The site on the hydrogenase maturation factor HypA, from an Archaeoglobi archaeon, poses a mixed chemical problem. A helix lies beside a β-strand, with aliphatic side chains between them and charged residues around the margins. A nanobody binding here has to deal with apolar surface, backbone hydrogen-bonding groups and charges of both signs.

Target sequence: MHEYSVAYQIYETLKNVISEREDVKRVRKVSLEIGELTMINPEQLEFCFRAIISDDELMSSAELEIEMKKAEVECGRCGRIDEPIMGIFICPKCGGTLKISGGRDLIIKSVDLEVES

Starting nanobody: QVQLVESGGGLVQAGASLRLSCAASGSPIIISGSVMGWYRQAPGKQRELVAAINLVDDSTNYADSVKGRFTISRDRAKNMVYLQMNSLKPEDTAVYYCNFRVDFLGRRYDSWGQGTQVTVSS

Structure prediction before any mutation:
């Protein structure tokens, strides 16, 4: 499952970063930005991530916050296009080819930790 | 762990161009604040930054000695970072290293390639 593999990669990335700290009591929240063109289903990703972290003592209660990011769409003749595109990248105004930028990344934006004093 | 492999080095005459490539292996996941770049080290000298690119916003930074001559870029689909080196000078002779760096949660994480030799003869 694509979302399971992605969820596991997120987990491993976080585990590697957090393991460098000895004062972490637990992870409270993980914040992600996910580009719409990644084709990742956020509900399925959260389900997979929840399953993966269920046995991890530091992460098992972590909240996952996901912000989906739109791609930017431009026509070389008409400029920025704000209208929905039905998966065919043709300008609705002039029929020309659209340029798509952004919307392809999965970013770990932040992690909220509970630390020992 | 990110693994980095450089290619594209070689021996060239002054005034020539080379393009260095860095293949990054690993997850497509970006941690906020991630940067890739090129460093170089000439014999008997310290390793110095040449060029860097922020993986979130594609902003770039260059050493003064290479501004206007070198351009850093990347191909997201291929997970590649490039250094286009134009108007090469003998002073550019060095081993060039690809670097991945992120400062996150109060820690700095670095990964380095093994390096590729660039030699510029007069």

All structures and outcomes described here are computed, and no affinity has been measured. Numbering is sequential along each chain rather than by an antibody scheme, and mutations always refer to the binder.

In the starting model, CDR1 spans the helix and strand. Binder I29 packs against target Q9, I10, L106 and I108, while binder I30 and S32 form backbone hydrogen bonds with the strand. In CDR3, F104 and L105 cover apolar surface, and R107 and Y109 reach the end of the helix. Framework R76 forms a salt bridge with target D105. Each design is built on, and compared with, the best design so far.

L105D+R107K is predicted to be deleterious. The CDR3 leucine lies against target V17, V111 and L113, whereas aspartate keeps only L113 of these and forms a salt bridge with target R21. Lysine loses the arginine's hydrogen bond to the target E20 backbone and sits near the like charge of R21. The new ion pair apparently cannot offset these changes.

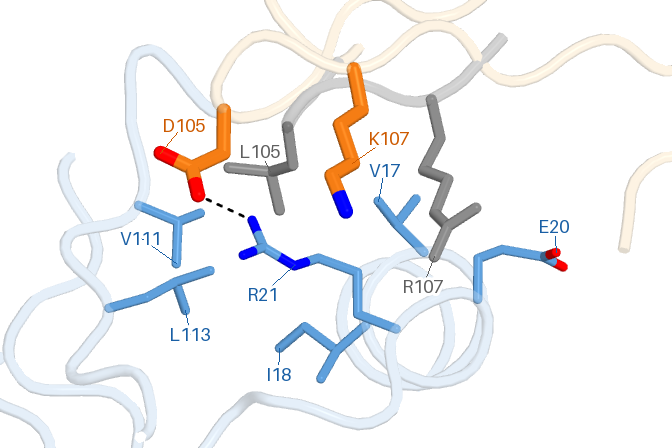
L105D+R107K near target V17, E20, R21, V111 and L113, with old side chains in gray, new ones in orange and target residues in blue. The close-ups each come from a single predicted structure, whose polar contacts are dashed; the text follows the consensus of the predictions, so the two can differ.

With L105G+R107E, predicted binding is much weaker. Glycine preserves the backbone hydrogen bond to target R21 but gives up all of the leucine's packing. Glutamate touches R21 without forming a salt bridge and loses contact with target E20. Uncovering the apolar patch is a plausible cost.

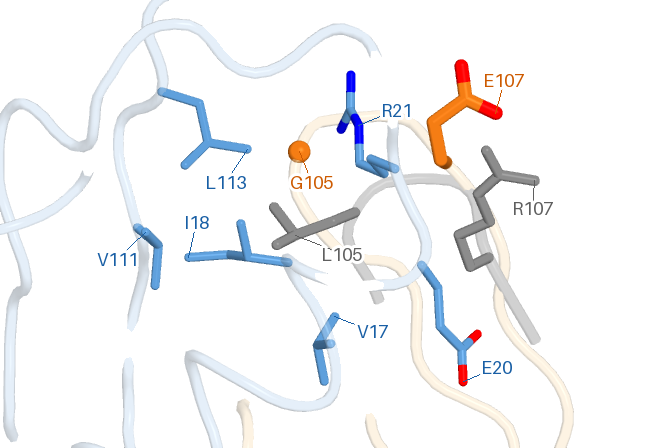
L105G+R107E with target V17, E20, R21, V111 and L113.

I31P+S32D is expected to reduce affinity sharply. In CDR1, proline still packs on target T13, and aspartate keeps the backbone bond to target I108 while adding a salt bridge to K109. Binder Y109, however, loses its hydrogen bond to target V17 and its packing on E20. The local contacts do not explain so large a penalty, though proline may constrain the loop unfavorably.

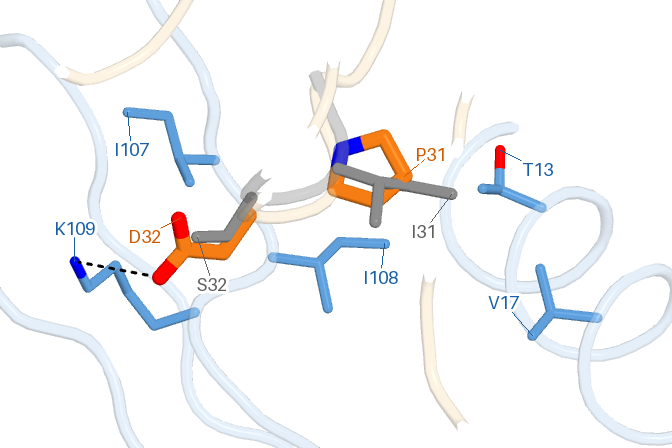
I31P+S32D with target T13, I108 and K109.

Predicted binding is weaker for S32I+R107S. Isoleucine reproduces the original serine's contacts with target I108 and K109. The short serine at binder position 107 loses target E20 and only grazes R21, so reduced coverage of the helix end may be responsible.

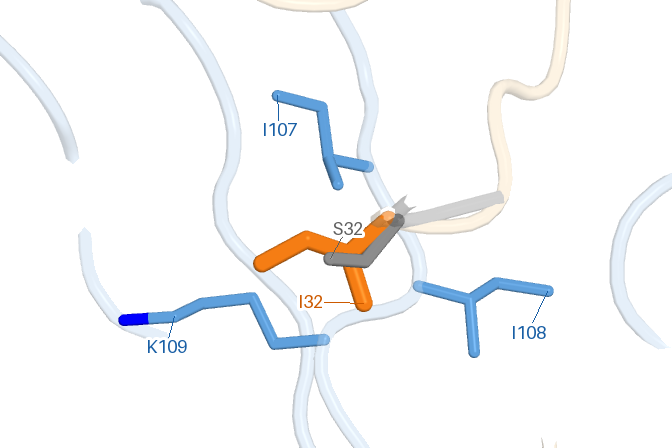
S32I beside target I107, I108 and K109.

I31S+L105W is predicted to be strongly deleterious. The mutations replace an isoleucine resting on target T13 with a small polar residue, and the leucine on target V17, V111 and L113 with a bulky indole. The complex cannot be modelled with confidence, so the new contacts are unknown.

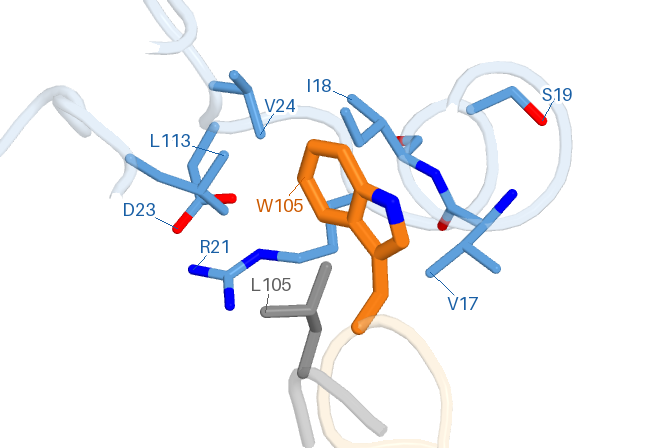
L105W, laid onto the earlier design's pose, near target V17, R21 and L113.

For I30F+S32T, predicted binding is again much weaker. Both positions hydrogen-bond to the target strand through their backbones, and binder I30 also packs on target D105 and I107. An aromatic ring or an added β-branch might disturb this pairing, but there is no reliable pose to check.

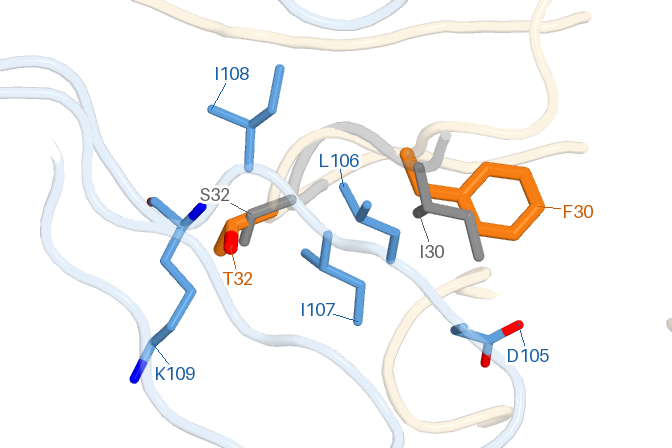
I30F+S32T along target D105, L106, I107, I108 and K109.

I29M+F104I is expected to lower affinity substantially. Binder I29 sits between helix and strand, and binder F104 covers target I108, S110 and V111. Both replacements are hydrophobic, yet the binding mode becomes uncertain, which suggests that shape matters as well as apolar character.

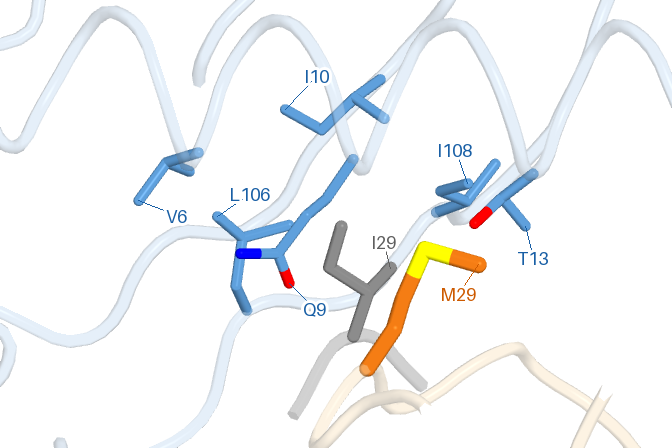
I29M, laid onto the earlier design's pose, among target Q9, I10, L106 and I108.

S27N+I31M gives much weaker predicted binding. It lengthens the CDR1 serine that hydrogen-bonds to target Q9 and swaps the branched residue on target T13 for a flexible one. No dependable pose emerges, leaving the cause unresolved.

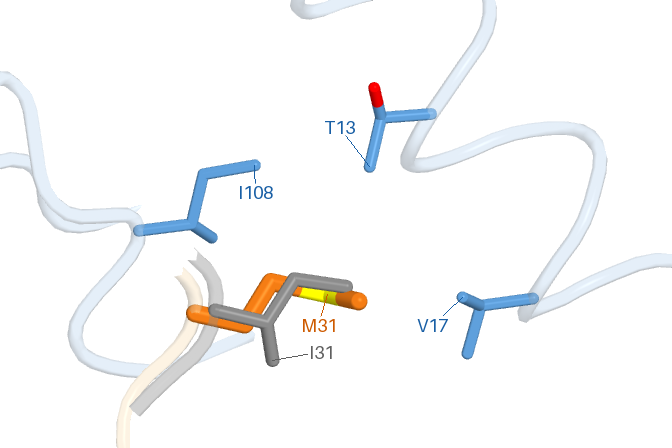
I31M near target T13, V17 and I108.

F104Y+Y109R is predicted to be highly deleterious. One mutation adds a hydroxyl to a ring lying on largely apolar surface. The other puts a charge in place of the tyrosine that contacts target V17 and E20. Either could carry a desolvation cost, although the model is too uncertain to show new contacts.

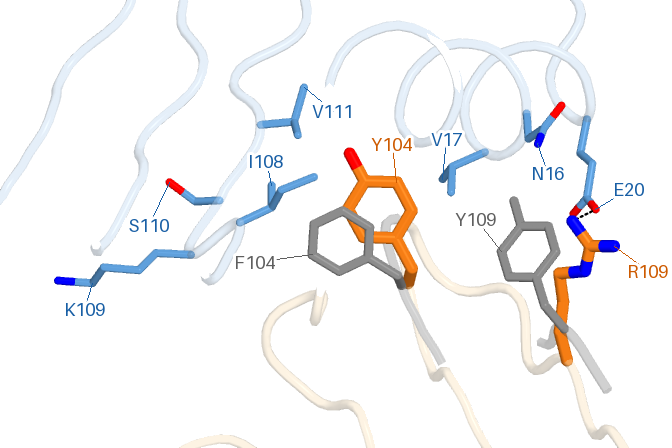
F104Y+Y109R with target V17, E20, I108, S110 and V111.

I30L+Y109E is expected to reduce affinity. Leucine maintains the backbone bonds to the strand and the contact with target D105, but not the packing on target I107. Glutamate loses the tyrosine's packing and its hydrogen bond to target V17, and places a negative charge near target E20. Repulsion and lost packing probably both contribute.

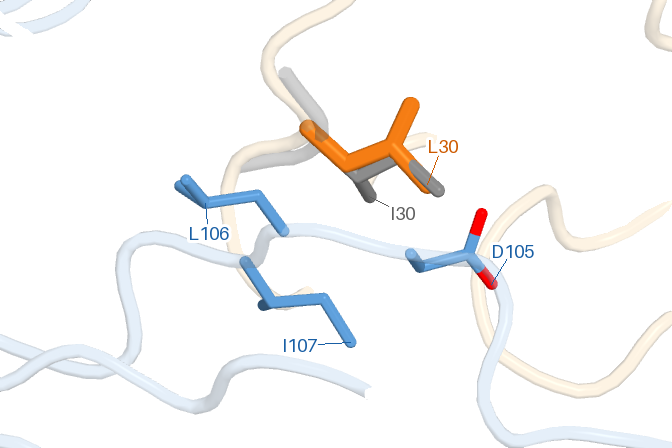
I30L beside target D105, L106 and I107.

I29F+R107V is predicted to be beneficial. Phenylalanine retains the isoleucine's four partners and adds target T13, consistent with a ring filling the space between helix and strand more completely. Valine gives up the hydrogen bond to target E20 and the contact with R21, packing instead on V17 and E20. Binder F104 now reaches target L14 and V17. Better apolar packing seems to outweigh the losses, which include the hydrogen bond from binder Y109, though neither mutation can be credited alone. Both are carried forward in the new best design so far.

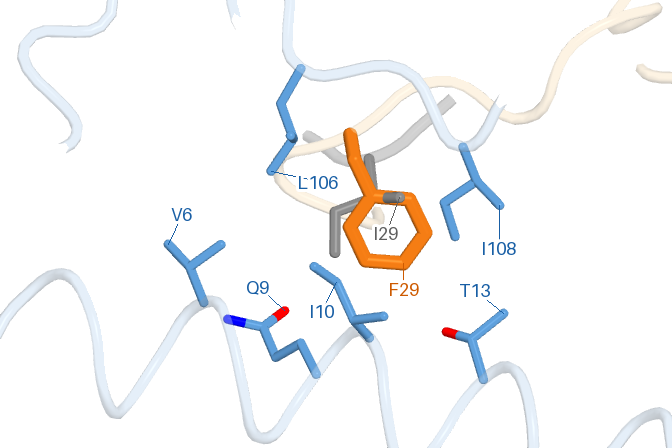
I29F among target Q9, I10, T13, L106 and I108.

Adding S32K+D57G is expected to enhance affinity. Like serine, lysine bonds to target I108 through its backbone and packs on target K109, despite their shared charge. CDR2 position 57 has no persistent target contact before or after. The contacts therefore do not explain the gain, which might reflect loop conformation or overall charge. This pair is also retained.

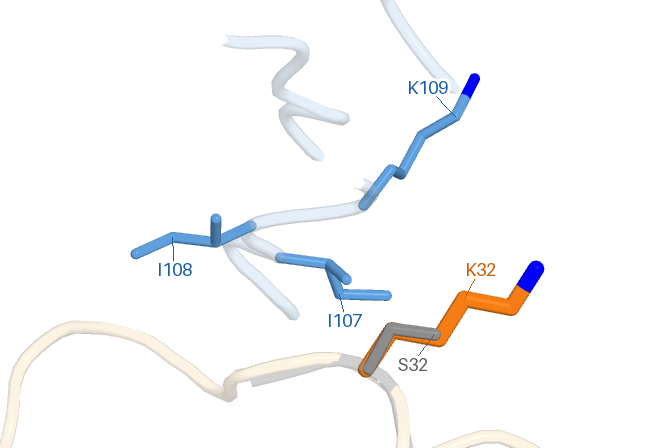
S32K beside target I107, I108 and K109.

With I30S+K32Q, predicted binding is weaker. All backbone bonds to the strand survive, and glutamine still packs on target K109. Serine, however, loses the isoleucine's contact with target D105, suggesting that strand pairing benefits from side-chain packing alongside it.

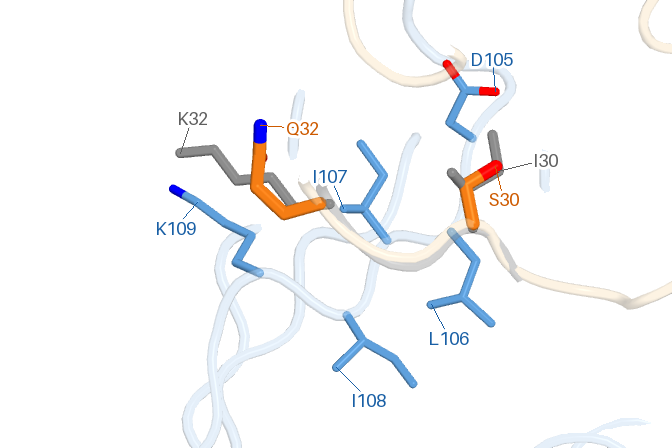
I30S+K32Q along target D105, L106, I107, I108 and K109.

G26L+S27H gives stronger predicted binding. In the best design so far, both of these CDR1 residues only brush target Q9, the serine having lost its initial hydrogen bond. Histidine restores a bond to Q9, perhaps through its longer reach. Leucine makes no stable contact, so any contribution from it is probably indirect. Both mutations are carried forward.

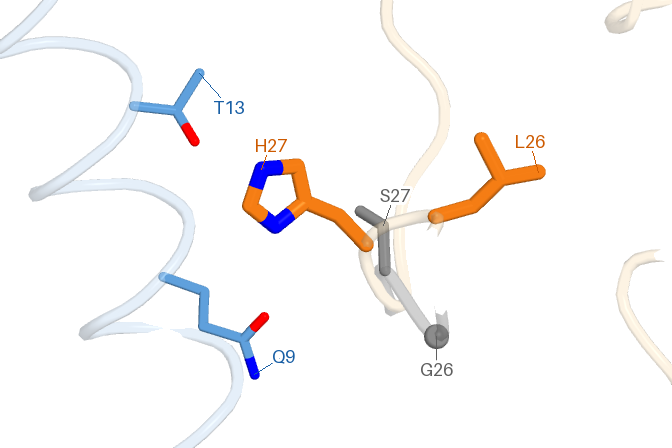
G26L+S27H near target Q9 and T13.

H27S+I31F is predicted to be strongly deleterious. Reverting to serine removes the hydrogen bond to target Q9. Phenylalanine packs on target T13, V17 and I108, where isoleucine only lightly touches T13 and I108, but binder F29 loses T13 and binder P28 loses target V6. The added ring may gain its contacts by displacing its neighbors.

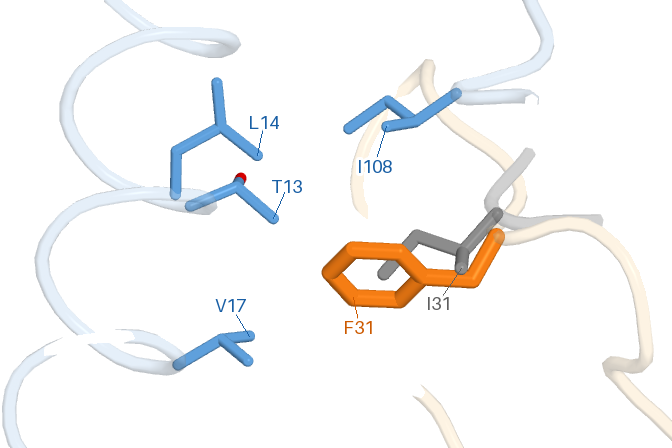
I31F with target T13, L14, V17 and I108.

I31V+F104W is expected to reduce affinity greatly. Valine skims target T13 and I108 as isoleucine does, and tryptophan meets the same target residues as phenylalanine: L14, V17, I108 and V111. Only the contact between binder P28 and target V6 disappears, which hardly accounts for the size of the effect.

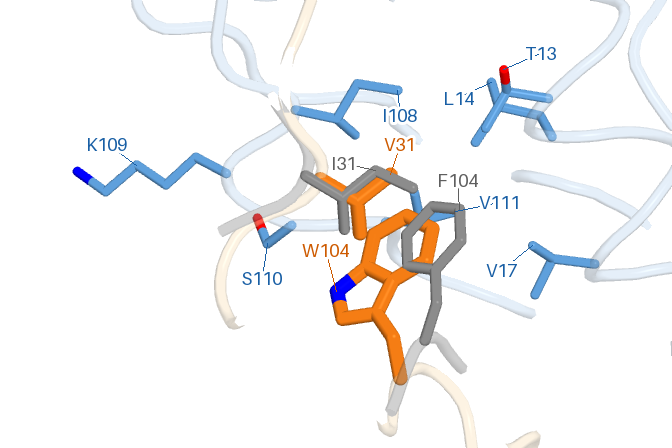
I31V+F104W with target T13, L14, V17, I108 and V111.

Predicted binding is far weaker for F29W+L105F. Tryptophan reaches no new partner, and phenylalanine keeps target V111, L113 and the backbone bond to R21 but loses V17. Elsewhere, binder H27 loses target Q9, binder I30 loses target D105, and binder Y109 loses target V17. These scattered losses suggest that the larger rings shift both loops.

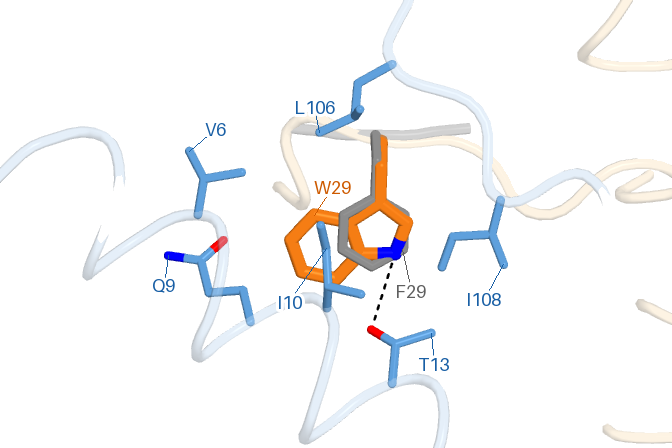
F29W among target Q9, I10, T13, L106 and I108.

I31K+F104W is predicted to be very deleterious. It introduces a charge beside target T13 and I108 and enlarges the ring on target L14, V17, I108 and V111. No credible pose is obtained. Both designs containing F104W fare badly, but both also alter binder I31, so the effects cannot be separated.

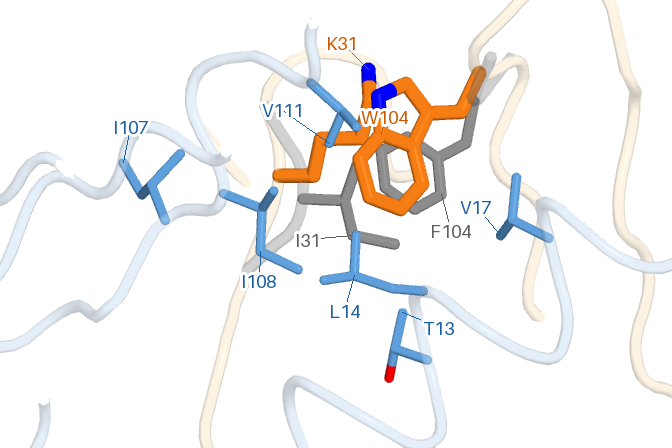
I31K+F104W with target T13, L14, V17, I108 and V111.

The best design overall carries G26L+S27H+I29F+S32K+D57G+R107V. Its predicted binding is much stronger than that of the starting nanobody, and its interface is modelled with confidence.

Final sequence: QVQLVESGGGLVQAGASLRLSCAASLHPFIIKGSVMGWYRQAPGKQRELVAAINLVGDSTNYADSVKGRFTISRDRAKNMVYLQMNSLKPEDTAVYYCNFRVDFLGVRYDSWGQGTQVTVSS

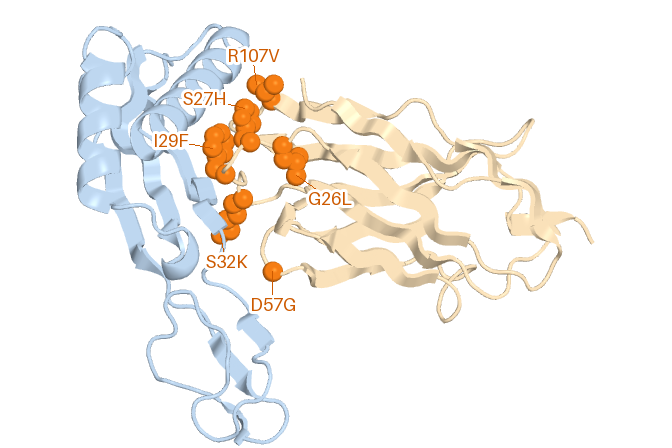
The final complex, with the target in pale blue, the binder in pale orange and side chains that differ from the start as orange spheres.

The predictions favor closely fitted apolar side chains between the target's helix and strand, although every mutation is tested in a pair and individual preferences remain inferences. Binder F29 covers target Q9, I10, T13, L106 and I108. Binder F104 covers target L14, V17, I108 and V111, while binder L105 lies on V17, V111 and L113. Binder V107 and Y109 complete the packing around target V17. Along the strand, the favored arrangement is backbone pairing through binder positions 30 and 32, with isoleucine at 30 and lysine at 32. At the margins, binder H27 hydrogen-bonds to target Q9, and binder R76 keeps its salt bridge to target D105.

The predictions disfavor designs that put tryptophan at binder positions 29, 104 or 105, strip the apolar side chain from 105, or place like charges beside target E20 or R21. Isoleucine is best left at binder position 31, since every design replacing it fares much worse despite its light contact. New salt bridges at the rim do not rescue the designs that form them, so the modelled preference is to preserve the apolar fit and strand pairing first.